# Reading a Minibinder Interface, Edit by Edit

The target is a DUF1569 domain-containing protein from Edaphobacter dinghuensis.

Target sequence: MPYSWDRLNTLADPAVRVTLIRRFDRLTPQTSARWGTMSSTQMLRHLVLAFRMAMGECAVADAASRKFDNPLVRFVALTLPIPWPKGIKTVPEIDCAALRPSSVDFADEHAKIAVAIRCFGEVSAANLCSTHPMFGSLNRSQWMRWGFRHTDHHLRQFGC

Starting binder sequence: LFFVTRRDLRDFIEMLERMYESVIDDDDDDDDNGRSRTLLLSLLSIFREPFRKSLKNKGGKDDDEEFFVFF

Co-folded model of the target and the binder:
């Protein structure tokens, strides 16, 4: 009997957004990443900027990663419940912004991520970029799945 | 059912291999980890051998050659 261990969570579902936002409650400025070199504050900023990118609010350079712009990778990354690989680069243009020596406050970024998740989950297809810099063309349903998977990946990165 | 290039197939197999490495390196040994491992091995079994055969038949030089893939 094949198992279904994932409800194919997407940020279009308000209950999924509520549960996802709560996972940030355990995060502190001192929480350490399980892999990579990001601080928790840098991870929060990375996520906020990624949601802004998705809604056309941040400039995005062309991504050079052909590995993610293919239909097989999109299917596995966005449809199947298998966790993304540790250490995978998710959005390189936003990563540069997130890695700057930070004057940003943890509490401010922590508050911003909850707002970003709620706004993103209700955004219309017209207000979403048509193309993800790594995955290529995405429709709204795929963007909503991406929003969950990307956030879940970084929460796992911090033990949340 | 997908049309994919040989390059797409190579990149996909690399992604599956990276996912598998992450799953076996995970300290949590639960049912979800076991399901992920089983699914990943099945996918690798499906895609690795046909990919290797496609390289042997043509010298493997045309990365833009298209293939049918079933899910």
């Amino acid at each position: 009997m094949p198992y279904s261990w994932d409800r194919l969570n997407t940020l279009a579902d308000p209950a999924v957004r509520v549960t996802l936002i709560r996972r940030f409650d355990r995060l502190t400025p001192q929480t350490s990443a399980r892999w990579g070199t990001m601080s928790s504050t840098q991870m929060l900023r990375h996520l906020v900027l990624a949601f802004r990118m998705a809604m056309g609010e941040c400039a995005v350079a062309d991504a050079a990663s052909r590995k993610f712009d293919n239909p097989l990778v999109r299917f596995v990354a966005l449809t199947l419940p298998i966790p993304w690989p540790k250490g995978i680069k998710t959005v390189p243009e936003i990563d540069c912004a997130a890695l700057r020596p930070s004057s940003v406050d943890f509490a401010d970024e922590h508050a911003k991520i909850a707002v970003a998740i709620r706004c993103f989950g209700e955004v219309s297809a017209a207000n979403l970029c048509s193309t993800h810099p790594m995955f290529g063309s995405l429709n709204r349903s795929q963007w909503m799945r991406w929003g969950f998977r990307h956030t879940d990946h970084h929460l796992r990165q911090f033990g949340c | 059912l997908f049309f994919v290039t040989r390059r797409d197939l190579r990149d996909f197999i690399e992604m599956l291999e990276r996912m598998y490495e992450s799953v076996i390196d995970d300290d949590d040994d639960d049912d979800d980890n076991g399901r992920s491992r089983t699914l990943l091995l099945s996918l690798l079994s499906i895609f690795r051998e046909p990919f290797r055969k496609s390289l042997k038949n043509k010298g493997g030089k045309d990365d833009d050659e298209e293939f049918f893939v079933f899910f």

Structures and outcomes alike are computed, not measured: each effect comes from comparing how a structure prediction model rates the interface with and without the edits.

## The first helix, the first strand and the tail

True or false: relative to the parent sequence (the best design so far), Asp8→Asn/Arg18→His would favor binding to the target. Both residues sit on the binder's first helix, where Asp8 packs against target Asn70 and Arg18 against target Pro85.

False; the pair is predicted to disfavor binding, so the parent sequence stays as it is. Asn8 keeps its contact with Asn70 and adds a hydrogen bond from its backbone, but His18 finds no steady contact. Histidine is shorter than arginine, which may explain the loss at Pro85, though neither edit can be blamed alone.

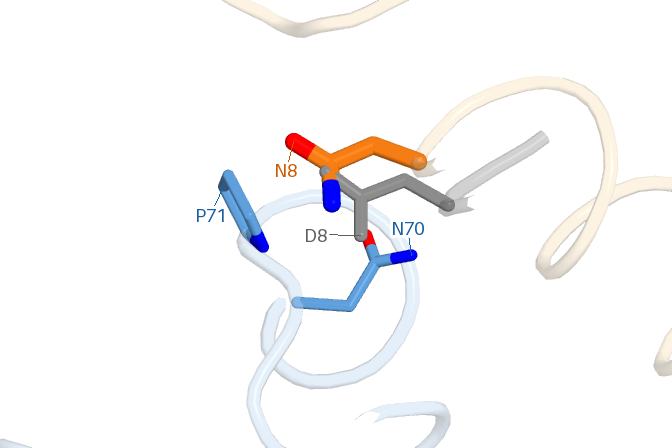
Close-up of Asp8→Asn near target Asn70 and Pro71, with the old side chain gray, the new one orange and the target's residues blue. Only one of the repeated predictions is pictured each time, with dashes for its possible hydrogen bonds; some don't hold up in repeat predictions, and the text doesn't count them.

I'm worried that Met15→Val/Phe71→Leu might wreck binding. Should I be? Met15, on the first helix, packs on target Phe68, Val73 and Pro85. Phe71, the binder's last residue, packs on target Leu72 and Phe75.

No, binding is predicted to improve, and this variant becomes the new parent sequence. Val15 gives up Pro85 but touches Lys67, Phe68 and Val73, while Leu71 keeps both of its partners. Perhaps smaller side chains that are still hydrophobic suit this greasy surface better; the pair doesn't show which edit matters more.

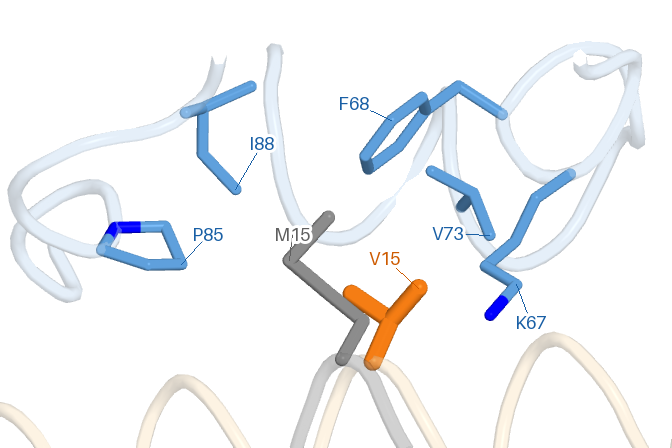
Close-up of Met15→Val, with target Lys67, Phe68, Val73 and Pro85 among the residues drawn.

Is the Val15→Trp/Asp26→Phe variant a weaker or stronger partner for the target? Val15 packs on target Lys67, Phe68 and Val73. Asp26, in the loop between the binder's helices, forms a salt bridge with target Lys86.

Weaker, by prediction, and the parent sequence is kept. Trp15 reaches Phe68, Val73, Ala77 and Pro85, and Phe26 packs on Pro83 and Lys86, so contacts are not scarce. However, binder Asp28 loses its salt bridge with target Arg34, and binder Arg7 now lies close to target Arg66. That meeting of like charges is one possible cost.

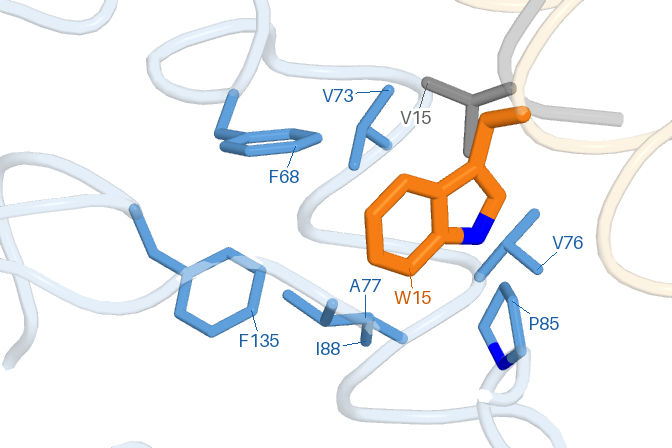
Close-up of Val15→Trp, with target Phe68, Val73, Ala77 and Pro85 among the residues drawn.

In which direction does Val4→Phe/Leu43→Tyr push binding? Val4, on the first strand, packs on target Pro71 and Leu72. Leu43, on the second helix, only grazes target Leu80 and Ile82.

Sharply downward, according to the model, so neither edit is carried forward. Phe4 keeps Leu72 but loses Pro71. Tyr43 gains packing on Phe75 and Leu80, yet binder Val15 lets go of Phe68 and binder Leu71 of Phe75. Both new side chains are bulkier, and that extra size may disturb their neighbors.

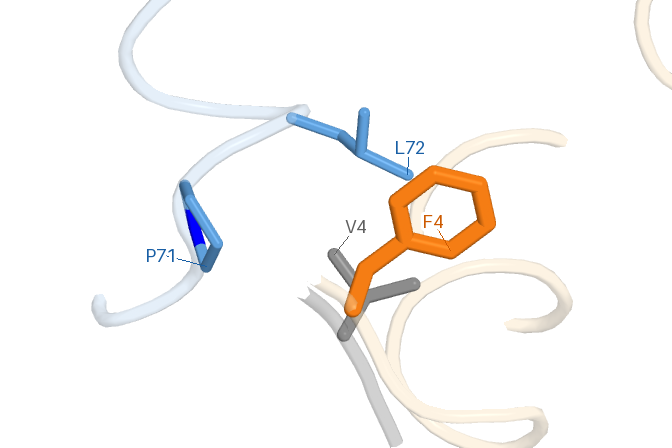
Close-up of Val4→Phe with target Pro71 and Leu72.

## The Pro85–Lys86 loop, Lys67 and Trp5

I was wondering whether you might tell me if Arg18→Met/Ser22→Asp makes this a weaker binder of the target. Arg18 merely skims target Pro85 and Ile88. Ser22, one turn further along the same helix, packs on Pro85, and its side chain hydrogen-bonds to the backbone of target Lys86.

Not weaker, just about equivalent by prediction, and the parent sequence stands. Met18 packs properly on Pro85 and Ile88, while Asp22 keeps the hydrogen bond and touches both Pro85 and Lys86. The contacts look slightly richer, and they don't explain why nothing is gained.

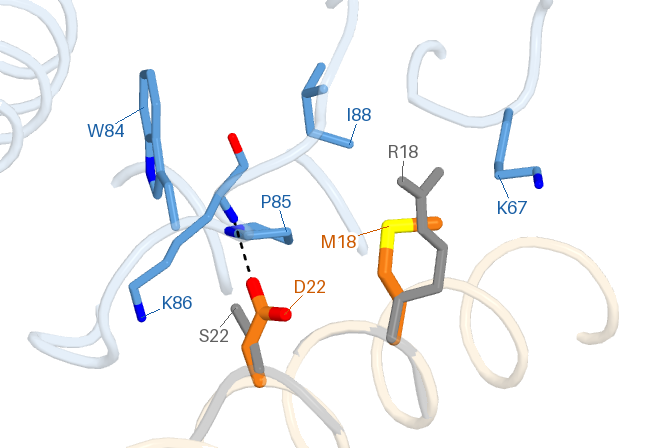
Close-up of Ser22→Asp and Arg18→Met, with target Pro85, Lys86 and Ile88 among the residues drawn.

True or false: relative to the parent sequence, Asp11→Gln/Leu39→Arg would favor binding. Asp11, on the first helix, packs on target Lys67. Leu39, on the second, packs on target Trp5 and Ile82.

False; the model expects weaker binding, and the parent sequence is unchanged. Gln11 just brushes Lys67 and Asn70, Arg39 holds Ile82 but not Trp5, and binder Glu14 loses its salt bridge with Lys67. The likely trouble is charge: one edit removes a negative charge beside a lysine, and the other sets a positive one among hydrophobic residues.

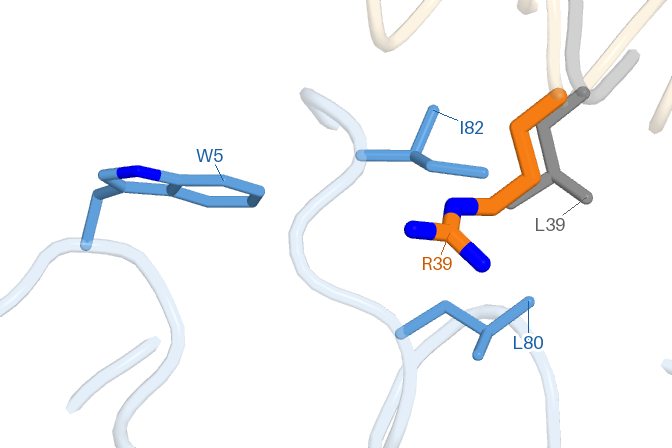
Close-up of Leu39→Arg with target Trp5, Leu80 and Ile82.

Should I worry that Phe2→Leu/Ser36→Tyr will spoil binding? Phe2, on the first strand, packs on target Pro71, Leu72 and Phe75. Ser36, on the second helix, hydrogen-bonds to target Trp5.

No, it seems to leave predicted binding alone, and the parent sequence remains. Leu2 keeps Pro71 and Leu72 but not Phe75. Tyr36 trades the hydrogen bond for packing on Trp5, Ile82 and Pro83, and binder Phe47 picks up Leu72. The larger aromatic ring at 36 may offset what is lost elsewhere.

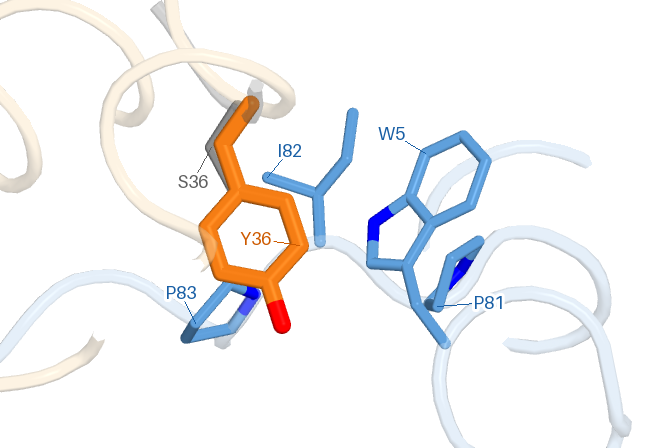
Close-up of Ser36→Tyr, with target Trp5, Ile82 and Pro83 among the residues drawn.

Is the Val15→Thr/Leu71→Ala variant a weaker or stronger partner? Val15 packs on target Lys67, Phe68 and Val73, and Leu71 on target Leu72 and Phe75.

Weaker, it appears from the prediction, so the parent sequence holds. Thr15 makes only light contact with Phe68, Val73 and Pro85, and Ala71 has no steady contact at all. A more polar side chain at one site and a much smaller one at the other probably leave less hydrophobic packing.

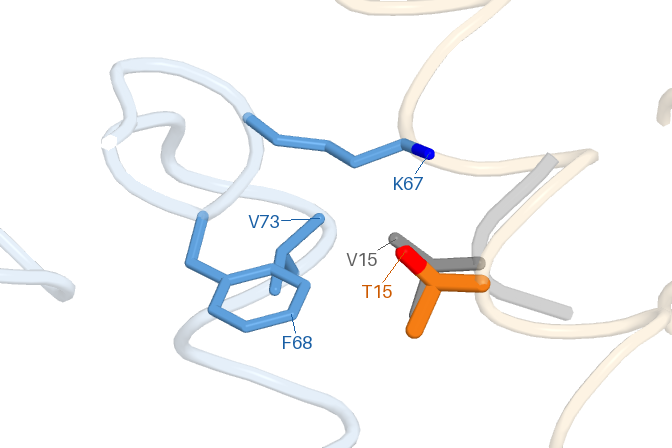
Close-up of Val15→Thr with target Lys67, Phe68 and Val73.

## From Asn70 along the first helix to Lys86

In which direction does Asp8→Gln/Ser22→Asp push binding? Asp8 packs on target Asn70. Ser22 packs on target Pro85 and hydrogen-bonds through its side chain to the backbone of Lys86.

Upward, the model predicts, and this variant becomes the parent sequence. Gln8 still packs on Asn70 and adds a backbone hydrogen bond to it. Asp22 keeps its hydrogen bond and packs on Lys86, and binder Phe47 gains Leu72. There are losses too: Val15 leaves Val73, and the salt bridges from Asp26 to Lys86 and Asp28 to Arg34 disappear. A negative charge at 22 plausibly suits Lys86, but the same edit brought no gain alongside Arg18→Met, so the credit stays shared.

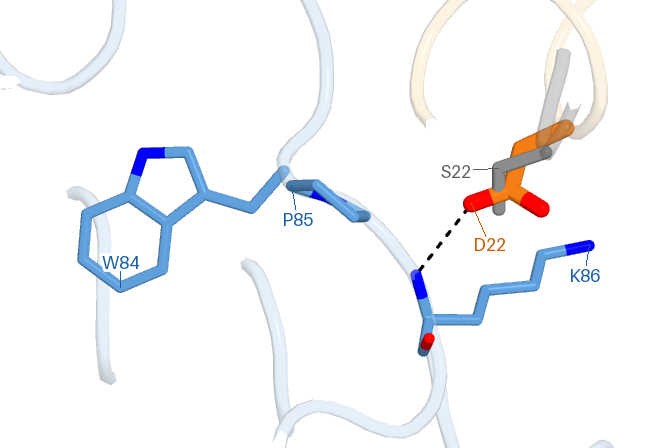
Close-up of Ser22→Asp with target Trp84, Pro85 and Lys86.

Might you tell me whether Phe2→Val/Met19→Tyr makes this a weaker binder? Phe2 packs on target Pro71, Leu72 and Phe75. Met19, on the first helix, packs on target Val76, Ile82 and Pro85.

Not weaker, just equivalent as far as the prediction can tell; the parent sequence stays. Val2 retains only Pro71, while Tyr19 keeps all three partners and adds Trp84. Binder Val15 also regains Val73, and Arg18 and Asp22 both touch Pro85. Tyrosine is large and partly hydrophobic, so it can plausibly stand in for methionine here.

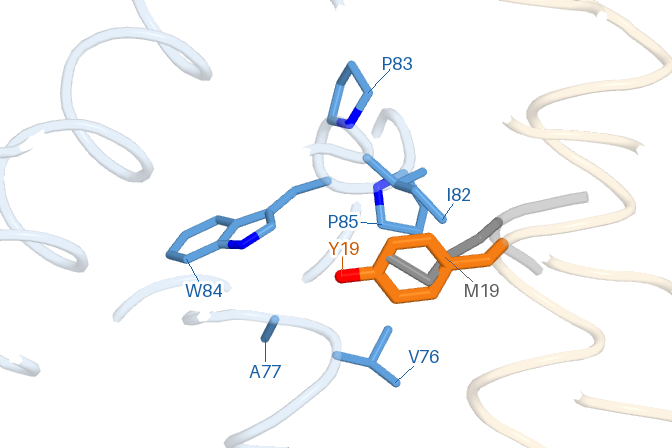
Close-up of Met19→Tyr, with target Val76, Ile82, Trp84 and Pro85 among the residues drawn.

True or false: Phe12→Tyr/Asp32→Leu would favor binding relative to the parent sequence. Phe12, on the first helix, packs on target Leu72, Val73 and Val76. Asp32, at the second helix, packs on target Trp5.

False; it is predicted to disfavor binding, and the parent sequence is retained. Tyr12 touches the same three residues, Leu32 adds Pro83 to Trp5, and binder Arg18 gains Pro85. Contacts alone don't account for the drop. Tyrosine's polar hydroxyl among hydrophobic neighbors is one possible cost.

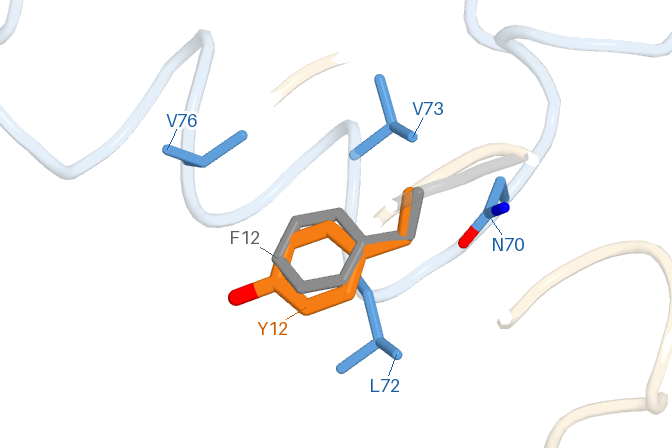
Close-up of Phe12→Tyr with target Asn70, Leu72, Val73 and Val76.

Is there reason to fear that Phe12→Asn/Met19→Tyr would wreck binding? Phe12 packs on target Leu72, Val73 and Val76, and Met19 on target Val76, Ile82 and Pro85.

Yes, binding is predicted to worsen greatly, and the parent sequence is kept. The model no longer places the binder reliably, so no new contacts can be read. Met19→Tyr is neutral beside Phe2→Val, which turns suspicion toward Asn12, a small polar residue where a large hydrophobic one had been.

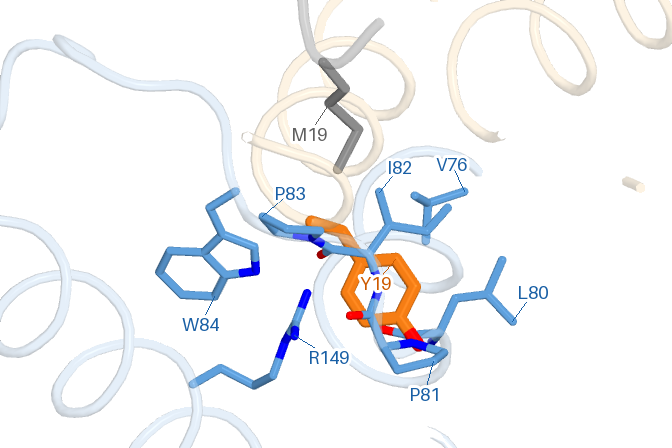
Close-up of Met19→Tyr, laid onto the earlier design's pose, with target Val76, Ile82 and Trp84 among the residues drawn.

## Around Asn70, Lys67 and Ile82

Is the Gln8→Thr/Leu39→Met variant a weaker or stronger partner for the target? Gln8 packs on target Asn70 and hydrogen-bonds to it through its backbone. Leu39 packs on target Trp5 and Ile82.

Much weaker, by prediction, so the parent sequence is untouched. Thr8 keeps the backbone hydrogen bond but not the packing, which fits its shorter side chain. Met39 holds both partners and adds Leu80, binder Val15 gains Val73, and binder Phe2 loses Phe75. These modest shifts don't explain so large a fall.

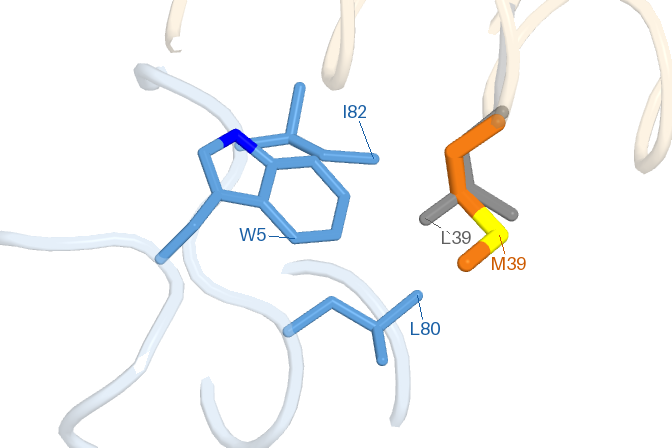
Close-up of Leu39→Met with target Trp5, Leu80 and Ile82.

Which way does Glu14→Arg/Met19→Glu push binding? Glu14, on the first helix, forms a salt bridge with target Lys67, and Met19 packs on target Val76, Ile82 and Pro85.

Steeply downward in the model, and the parent sequence remains. The binder again has no dependable placement, so its contacts can't be described. Charge offers a likely reason: Arg14 would bring a positive charge toward Lys67, and Glu19 a negative one into hydrophobic surroundings.

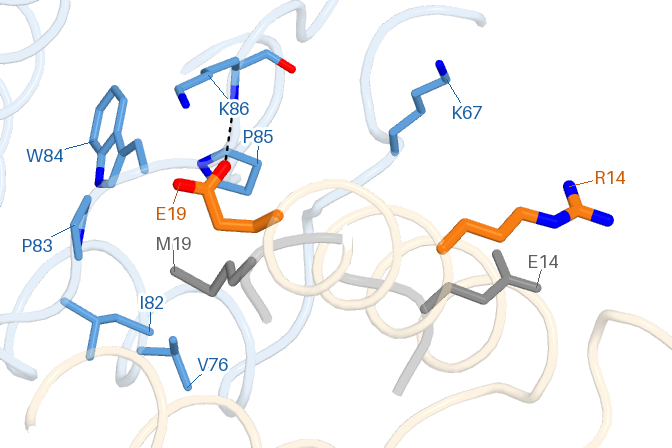
Close-up of Met19→Glu and Glu14→Arg, with target Lys67, Val76, Ile82 and Pro85 among the residues drawn.

I was wondering if Gln8→Asn/Met19→Val makes this binder a weaker one. Gln8 packs on target Asn70 and makes a backbone hydrogen bond to it, and Met19 packs on target Val76, Ile82 and Pro85.

Yes, a weaker binder is predicted, and the parent sequence stays in place. Asn8 reproduces both contacts with Asn70. Val19 holds Pro85 and meets Pro83, but loses Val76 and Ile82; binder Leu16 also leaves Val76, while binder Val23 gains Pro83. Valine is probably too small to cover what methionine covers.

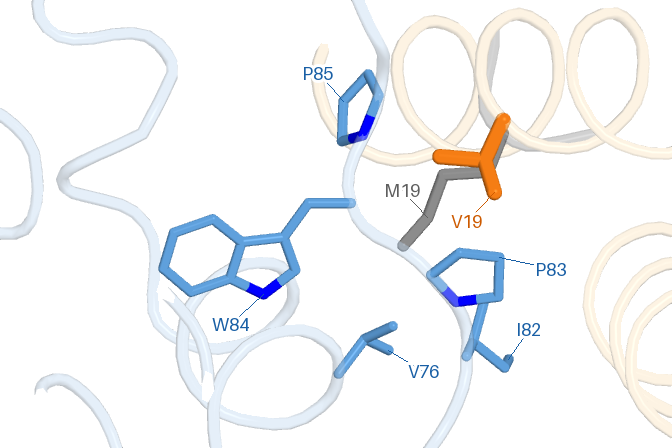
Close-up of Met19→Val with target Val76, Ile82, Pro83, Trp84 and Pro85.

True or false: Asp11→Tyr/Asp32→Lys would favor binding relative to the parent sequence. Asp11 packs on target Lys67, and Asp32 on target Trp5.

False; it would strongly disfavor binding, the model suggests, and neither edit is kept. Tyr11 still packs on Lys67, but Lys32 has no steady contact, and binder Glu14 loses its salt bridge with Lys67. Binder Asp28 does gain one with Arg34. Taking a negative charge away from Lys67 may be part of the cost.

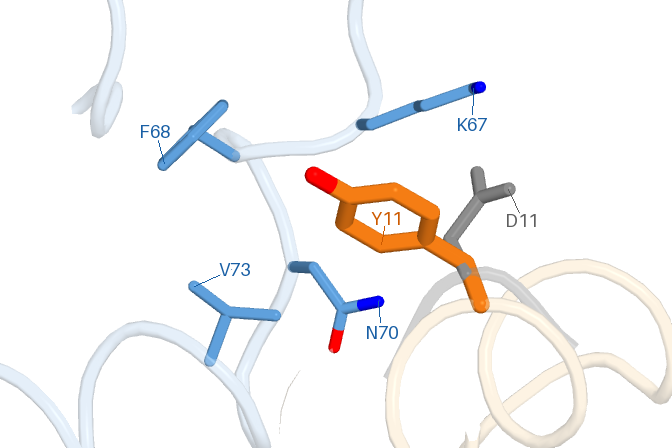
Close-up of Asp11→Tyr with target Lys67, Phe68, Asn70 and Val73.

Would I be right to worry about Phe2→Val/Leu40→Tyr? Phe2 packs on target Pro71, Leu72 and Phe75, and Leu40, on the second helix, packs on target Ile82.

Yes, binding is predicted to worsen, and the parent sequence stands. Val2 keeps Pro71 and Leu72, and Tyr40 touches Ile82 and Pro85. New salt bridges join Asp26 to Lys86 and Asp32 to Arg156, yet Gln8 loses its packing on Asn70, Arg18 its hydrogen bond to the Lys86 backbone, and Met19 its hold on Val76. Since Phe2→Val is neutral beside Met19→Tyr, the bulkier Tyr40 is the likelier problem.

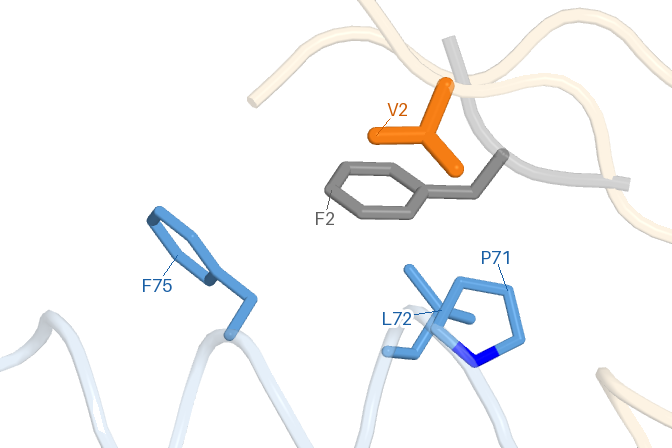
Close-up of Phe2→Val with target Pro71, Leu72 and Phe75.

## The whole interface

The best design overall is the variant carrying Asp8→Gln, Met15→Val, Ser22→Asp and Phe71→Leu. It is predicted to bind far better than the starting design.

Final binder sequence: LFFVTRRQLRDFIEVLERMYEDVIDDDDDDDDNGRSRTLLLSLLSIFREPFRKSLKNKGGKDDDEEFFVFL

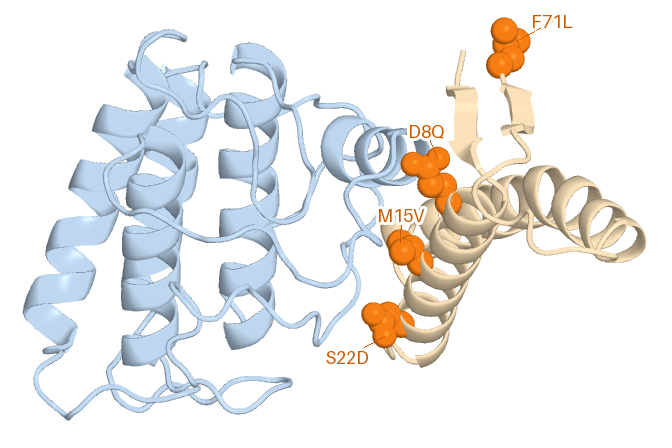
The whole final complex, with the target pale blue, the binder pale orange and the side chains that differ from the start shown as orange spheres.

## What this target wants from a binder

The predictions favor a hydrophobic face on the binder's first helix. Position 12 calls for phenylalanine against Leu72, Val73 and Val76; both replacements come out worse, though each has a partner edit. Position 19 wants a side chain long enough to span Val76, Ile82 and Pro85: methionine serves, tyrosine is tolerated in one pairing, and valine and glutamate appear only in weaker variants. At 15, valine looks better than tryptophan or threonine.

Around this face, charge should complement the target. Acidic residues at 11 and 14 suit Lys67, and aspartate at 22 appears compatible with Lys86. At 8, glutamine beside Asn70 belongs to the best design, but its own share is unproven.

On the second helix, leucines at 39 and 40 meet Ile82, and the predictions give no reason to replace them. On the first strand, position 2 accepts smaller hydrophobic residues, whereas phenylalanine at 4 is a risk. What to avoid, then, is positive charge near Lys67, charged or small polar residues in the hydrophobic face, and added bulk valued merely because it makes more contacts.